# Side-chain replacements in a minibinder against a bacterial DUF2442 domain-containing protein

The starting design was an 87-residue minibinder that laid its second and third helices against a mostly helical face of a bacterial DUF2442 domain-containing protein.

Target sequence: MAKLISVSPLGKDKIYLKYDDELEGEYSLVKLMTKLEYKELLDETMFNSVSVCPKTNDVTWSNGNLICKNALHKQLELLQMARNIGLDLNKL

Starting binder sequence: SNYSVKELIEILDEALKEFKKLLKAVKKKLSKKFRRRFLKALKRAIEILESNKEEFKEKPSESHAMLAMDSVKNIAKMIRAVAAANN

Backbone model:
């Protein structure tokens, strides 16, 4: 399993991810932020608290919200495969 | 918009079945030049969706559900673009 090296906020609704297998890119959290469990991420200070959890290597925020690093890696891999066949799914 | 765990698994299972059927149809129409690259990408994308479904079954969560549904939408776009490029 690839290891998450870094995560950083990008604007108010995206995160930028880098993995140790050189996979990197942005991912939009707009849809997730509409959910009750994740609504605190609409606050800019809370959103900007995103970090790599040292215990689990997952994406986490200071309020304890968490997204599985492996699920995000699969999404970035899918986006990369689309680019490899000439599609940019982020521009749709 | 709020699907039960069972309902989402049924949606994912039906999407997987449809994508596998569509992949077979695209395979028959692709030229030999493009066949290896595009089929490899589409097969891997379907494997990713299968993995997302199994993770959701093991640990249901809003983030796993959203990520699985994003995969369904993106794979559908990939298959349609490959089919359109072959025409």
């Amino acid at each position: 399993m690839a290891k998450l090296i870094s995560v950083s906020p990008l604007g108010k609704d995206k995160i930028y991810l880098k993995y140790d297998d050189e996979l990197e890119g942005e991912y939009s959290l707009v849809k997730l932020m509409t959910k009750l469990e994740y609504k605190e991420l609409l606050d800019e200070t809370m959103f900007n608290s995103v970090s790599v959890c040292p215990k689990t290597n997952d994406v986490t925020w200071s309020n304890g919200n968490l997204i599985c690093k492996n699920a995000l890696h699969k999404q970035l891999e899918l986006l990369q495969m689309a680019r490899n066949i000439g599609l940019d799914l982020n521009k749709l | 918009s709020n699907y039960s765990v069972k309902e989402l698994i049924e949606i994912l299972d039906e999407a997987l079945k449809e994508f596998k059927k569509l992949l077979k149809a695209v395979k028959k129409k692709l030229s030999k030049k493009f066949r290896r690259r595009f089929l490899k990408a589409l097969k891997r994308a379907i494997e990713i969706l299968e993995s997302n479904k199994e993770e959701f079954k093991e640990k249901p969560s809003e983030s796993h559900a959203m990520l699985a549904m994003d995969s369904v939408k993106n794979i559908a776009k990939m298959i349609r673009a490959v089919a359109a490029a072959n025409n």

The binder's second helix formed salt bridges from Arg44 and Glu55 to target Glu77 and Lys74, respectively. Its third helix ran from target Lys31 and Leu32, past Gln75, to a hydrophobic patch around Leu78 and Ala82. All structures and outcomes here came from a predictive model, and none was confirmed by experiment.

## Round 1: glutamate 55 to lysine

Changing glutamate 55 to lysine scored far below the starting design. This second-helix position lost its salt bridge to target Lys74 and found no lasting partner. Putting a positive charge beside another probably turned attraction into repulsion, and Glu55 stayed.

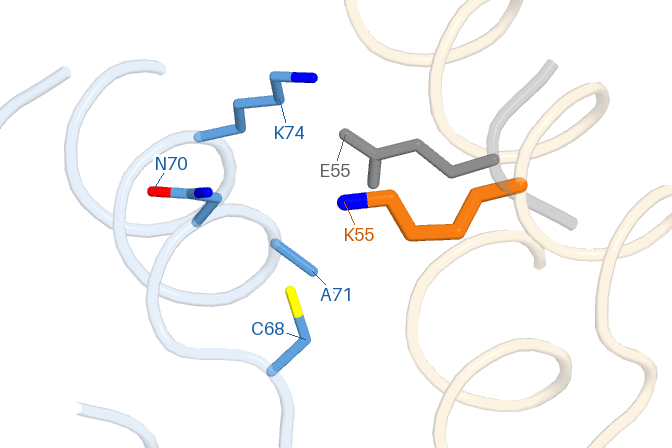
Glutamate 55 to lysine, with the old side chain in gray, the new one in orange and target Cys68, Asn70, Ala71 and Lys74 in blue. Throughout, dashed lines are the polar contacts of just the one model drawn; the text counts only contacts that most of the models share.

## Round 2: arginine 37 to valine

The replacement of arginine 37 with valine was predicted to be tolerated, without gain. On the second helix, arginine had only grazed target Asn84 and Ile85, and valine still brushed Ile85. There was apparently little to lose, and the running best was unchanged.

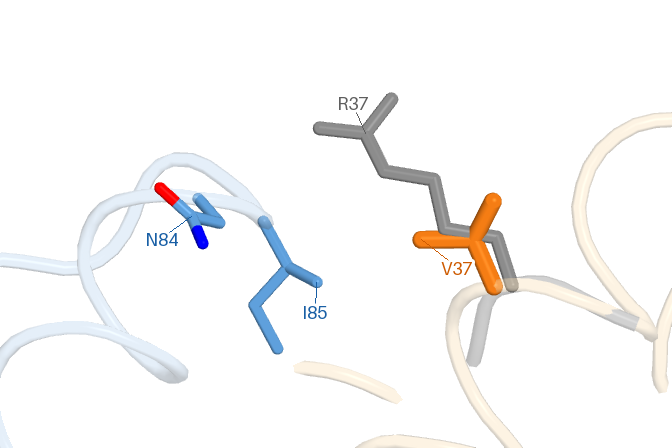
Arginine 37 to valine, beside target Asn84 and Ile85.

## Round 3: leucine 42 to isoleucine

Leucine 42 to isoleucine scored about level with the running best and was not kept. Neither side chain made steady contact with the target from this second-helix position, which probably explains the indifference.

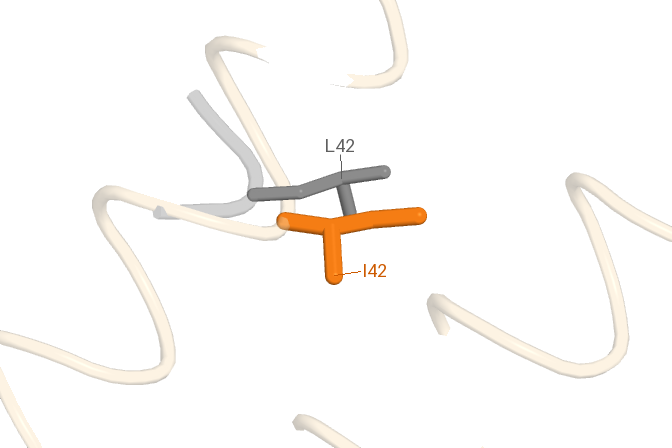
Leucine 42 to isoleucine, with no target residue near enough to draw.

## Round 4: alanine 41 to arginine

Alanine 41 to arginine was expected neither to help nor to hurt. From the second helix, arginine lay against target Met81 and Ile85, which alanine had scarcely reached, and paired with target Asp88. Among other shifts, however, binder Asn74 and Lys77 let go of target Leu89. Gains and losses may have cancelled, and alanine remained.

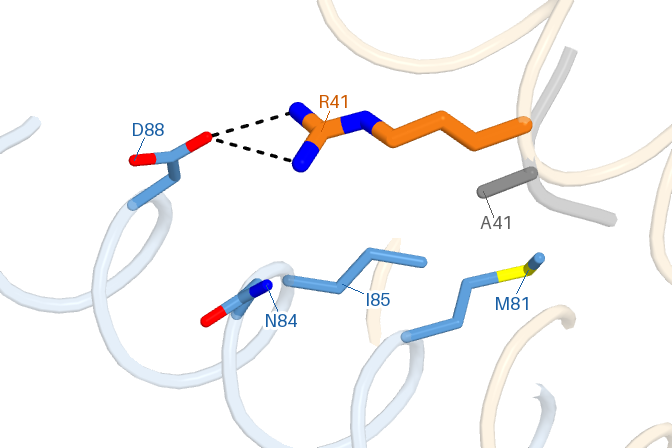
Alanine 41 to arginine, with target Met81, Asn84, Ile85 and Asp88.

## Round 5: methionine 78 to tyrosine

With methionine 78 changed to tyrosine, the design was much less likely to bind, by the model. The third-helix methionine had nestled among target Ala82, Leu87 and Leu89; tyrosine met Ala82 and Ile85 but neither leucine. A rigid ring with a polar tip probably fitted this hydrophobic patch less well than a flexible chain. Met78 was retained.

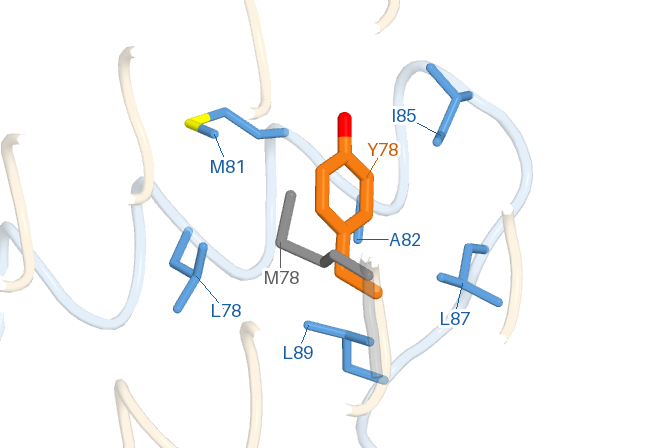
Methionine 78 to tyrosine, among target Leu78, Met81, Ala82, Ile85, Leu87 and Leu89.

## Round 6: isoleucine 48 to valine

Isoleucine 48 to valine underperformed the running best in silico and was dropped. Isoleucine had reached from the second helix to target Lys74, Glu77 and Leu78, whereas valine held only Lys74. Removing a single carbon seems to have left the interface underfilled.

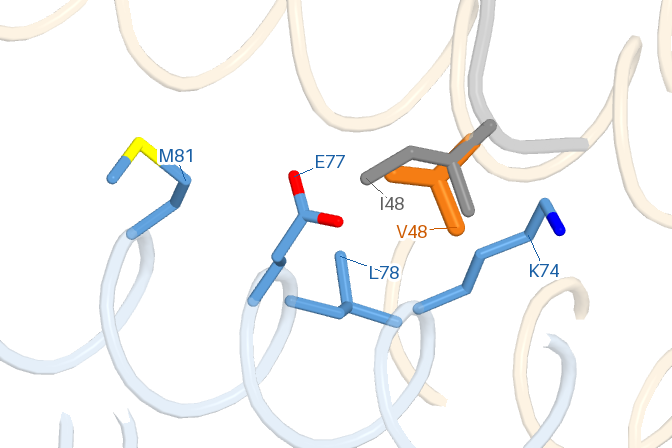
Isoleucine 48 to valine, facing target Lys74, Glu77, Leu78 and Met81.

## Round 7: leucine 67 to isoleucine

The model predicted that leucine 67 to isoleucine would be tolerated but bring no advantage. This third-helix residue kept target Ala71, gave up Tyr27 and Gln75, including a backbone hydrogen bond to the latter, and gained Leu72. The new hydrophobic contact may have offset the losses. Leucine stayed in the binder.

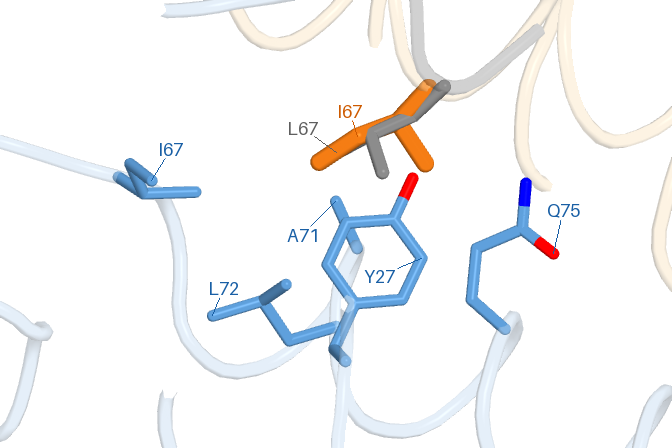
Leucine 67 to isoleucine, with target Tyr27, Ile67, Ala71, Leu72 and Gln75.

## Round 8: isoleucine 75 to leucine

Isoleucine 75 to leucine was predicted to be severely damaging and was discarded. The third-helix isoleucine had rested on target Leu78, but its replacement had no stable hold on the target. Because the two are equal in size and similarly hydrophobic, the position probably depended on side-chain shape.

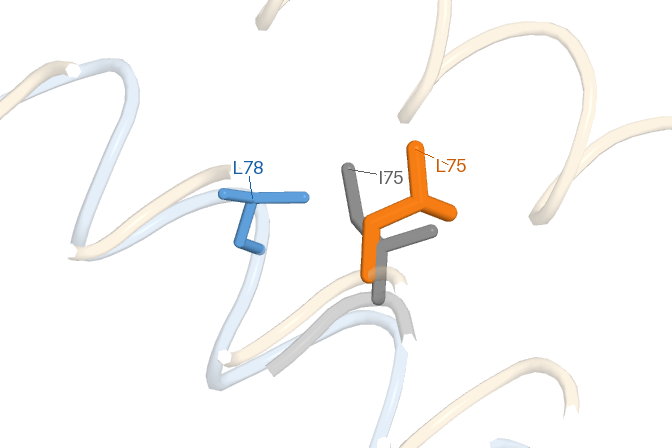
Isoleucine 75 to leucine, opposite target Leu78.

## Round 9: phenylalanine 38 to methionine

Phenylalanine 38 to methionine roughly matched the running best in silico and did not displace it. Both residues leaned from the second helix onto target Ile85, suggesting that the aromatic ring was dispensable.

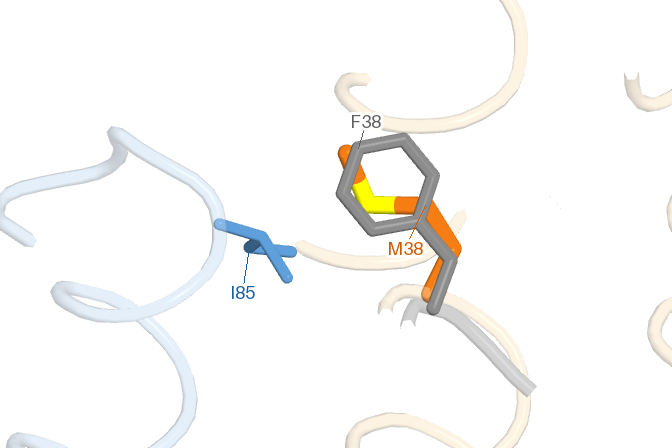
Phenylalanine 38 to methionine, next to target Ile85.

## Round 10: serine 71 to tryptophan

Serine 71 to tryptophan scored far below the running best. Tryptophan preserved this third-helix position's hydrogen bond to target Gln75 and pressed against Lys74, Gln75 and Leu78, but binder Ile48 lost target Leu78 and binder Lys77 lost target Leu89. The bulky ring may have disturbed a close fit despite its added contacts, and serine remained.

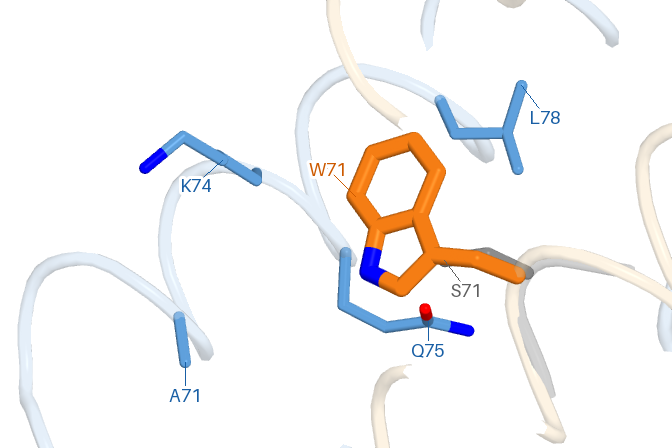
Serine 71 to tryptophan, with target Ala71, Lys74, Gln75 and Leu78.

## Round 11: alanine 45 to valine

Changing alanine 45 to valine left the design about as likely to bind, by the model. Valine extended from the second helix onto target Leu78 and Met81, which alanine had only skimmed. The contacts do not explain why this brought no benefit, and it was not carried forward.

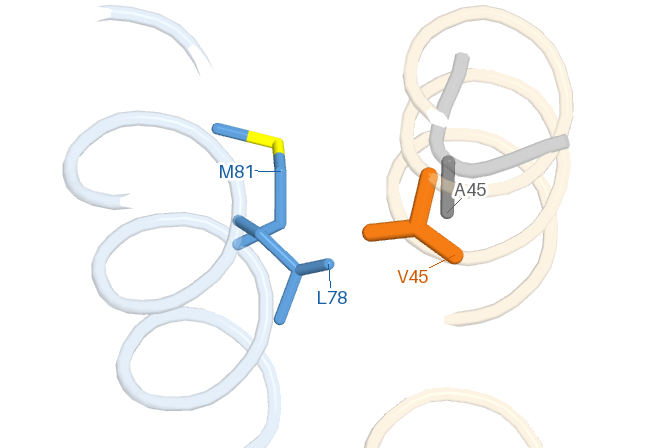
Alanine 45 to valine, near target Leu78 and Met81.

## Round 12: isoleucine 75 to arginine

Isoleucine 75 to arginine was expected to hurt greatly and was rejected. The model could not place this binder reliably, so no new contacts could be read. Like leucine, arginine presumably failed to reproduce isoleucine's fit on target Leu78, with the added burden of a charge at a hydrophobic site.

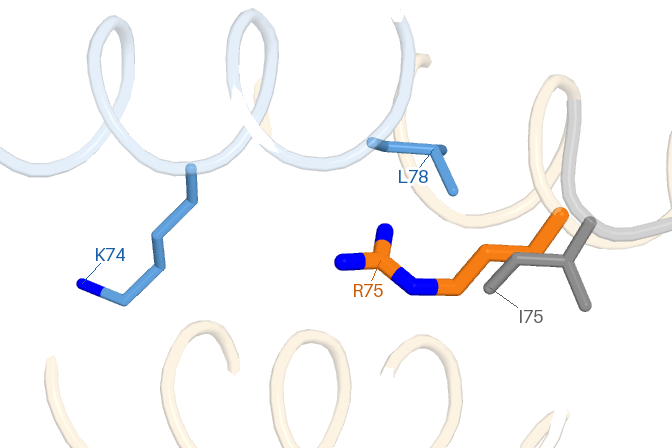
Isoleucine 75 to arginine, with target Lys74 and Leu78.

## Round 13: phenylalanine 38 to leucine

Phenylalanine 38 to leucine scored on a par with the running best, still the starting design, and was set aside. Like methionine, leucine maintained the contact with target Ile85, so a sizeable hydrophobic residue appeared to suffice.

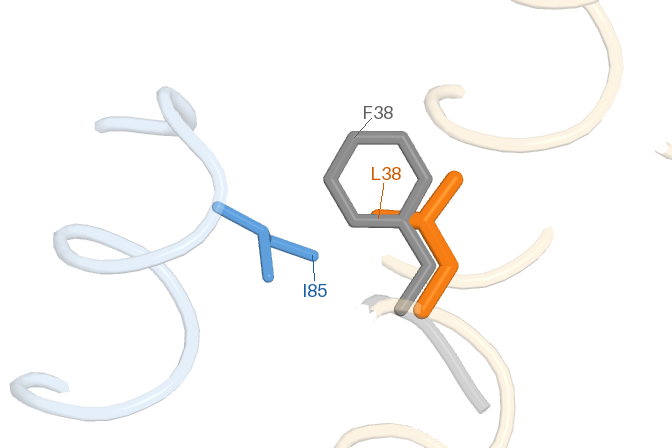
Phenylalanine 38 to leucine, beside target Ile85.

## Round 14: aspartate 70 to glutamate

Aspartate 70 to glutamate outperformed the starting design in silico, giving a new running best. On the third helix, aspartate had made a hydrogen bond to target Tyr27 and a salt bridge to target Lys31. Glutamate gave up the hydrogen bond but kept the bridge and also lay against Lys31. Its extra methylene may have allowed a more comfortable fit, as binder Glu55 also settled against target Lys74, and binder Ser63 against target Tyr38.

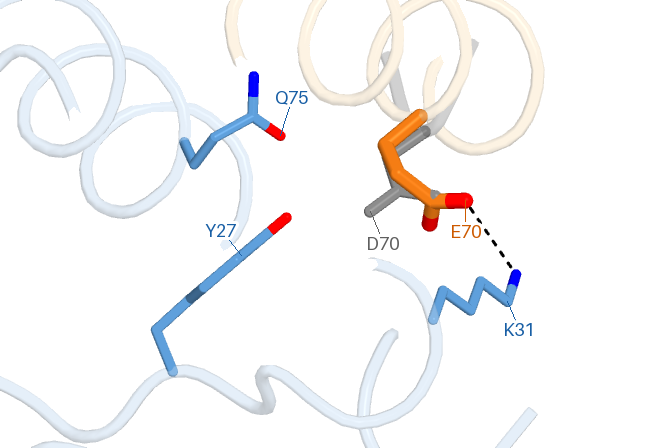
Aspartate 70 to glutamate, with target Tyr27, Lys31 and Gln75.

## Round 15: histidine 64 to glutamate

Histidine 64 to glutamate scored below the running best, which now carried Glu70. Both third-helix side chains touched target Cys68, but contacts elsewhere shifted: binder Ser51 and Glu55 no longer lay against target Lys74, although binder Asn52 gained a hydrogen bond to it. These mixed changes offered no clear cause, and His64 was kept.

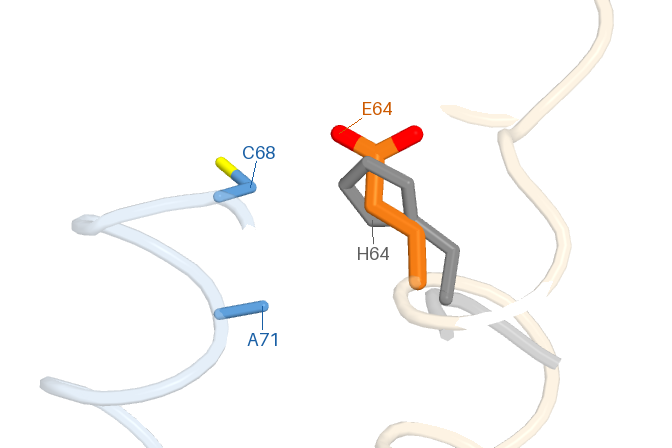
Histidine 64 to glutamate, near target Cys68 and Ala71.

## Round 16: methionine 66 to valine

Methionine 66 to valine was predicted to be advantageous and joined Glu70 in the running best. Valine retained this third-helix position's contacts with target Lys31 and Leu32 and added Lys35. Farther away, binder Ala41, Leu67 and Val82 engaged target Met81, Leu72 and Ile85, respectively. The compact side chain may have let the helices seat more closely, outweighing the loss of binder Glu70's salt bridge to target Lys31 and binder Leu67's contact with target Tyr27.

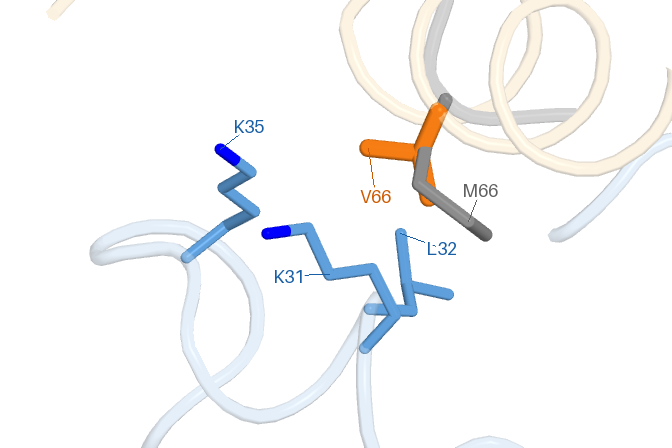
Methionine 66 to valine, with target Lys31, Leu32 and Lys35.

## The final design and what the target favors

The best design overall combined aspartate 70 to glutamate with methionine 66 to valine. It scored far above the start, with a confidently predicted interface.

Final binder sequence: SNYSVKELIEILDEALKEFKKLLKAVKKKLSKKFRRRFLKALKRAIEILESNKEEFKEKPSESHAVLAMESVKNIAKMIRAVAAANN

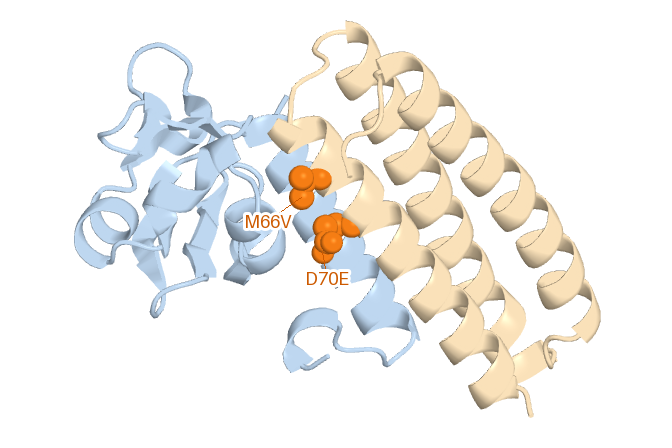
The final complex, with the target in pale blue, the binder in pale orange and the replaced side chains, Val66 and Glu70, as orange spheres.

The predictions favored a closely fitted hydrophobic center: isoleucine at binder positions 48 and 75 against target Leu78, and flexible methionine at binder position 78 by target Ala82. Around it, they favored acidic Glu55 opposite target Lys74, small Ser71 bonded to target Gln75, His64 by target Cys68, and compact Val66 with long Glu70 against target Lys31. Binder position 38 accepted each hydrophobic residue tried, and positions 37, 41, 42, 45 and 67 showed some latitude.

By the model, the binder changes to avoid were a positive charge at 55 or 75, an acid at 64, bulky rings at 71 or 78, a shorter chain at 48 and altered branching at 75. Added contacts alone did not reliably improve predicted binding; the shape and charge of each side chain appeared to matter more.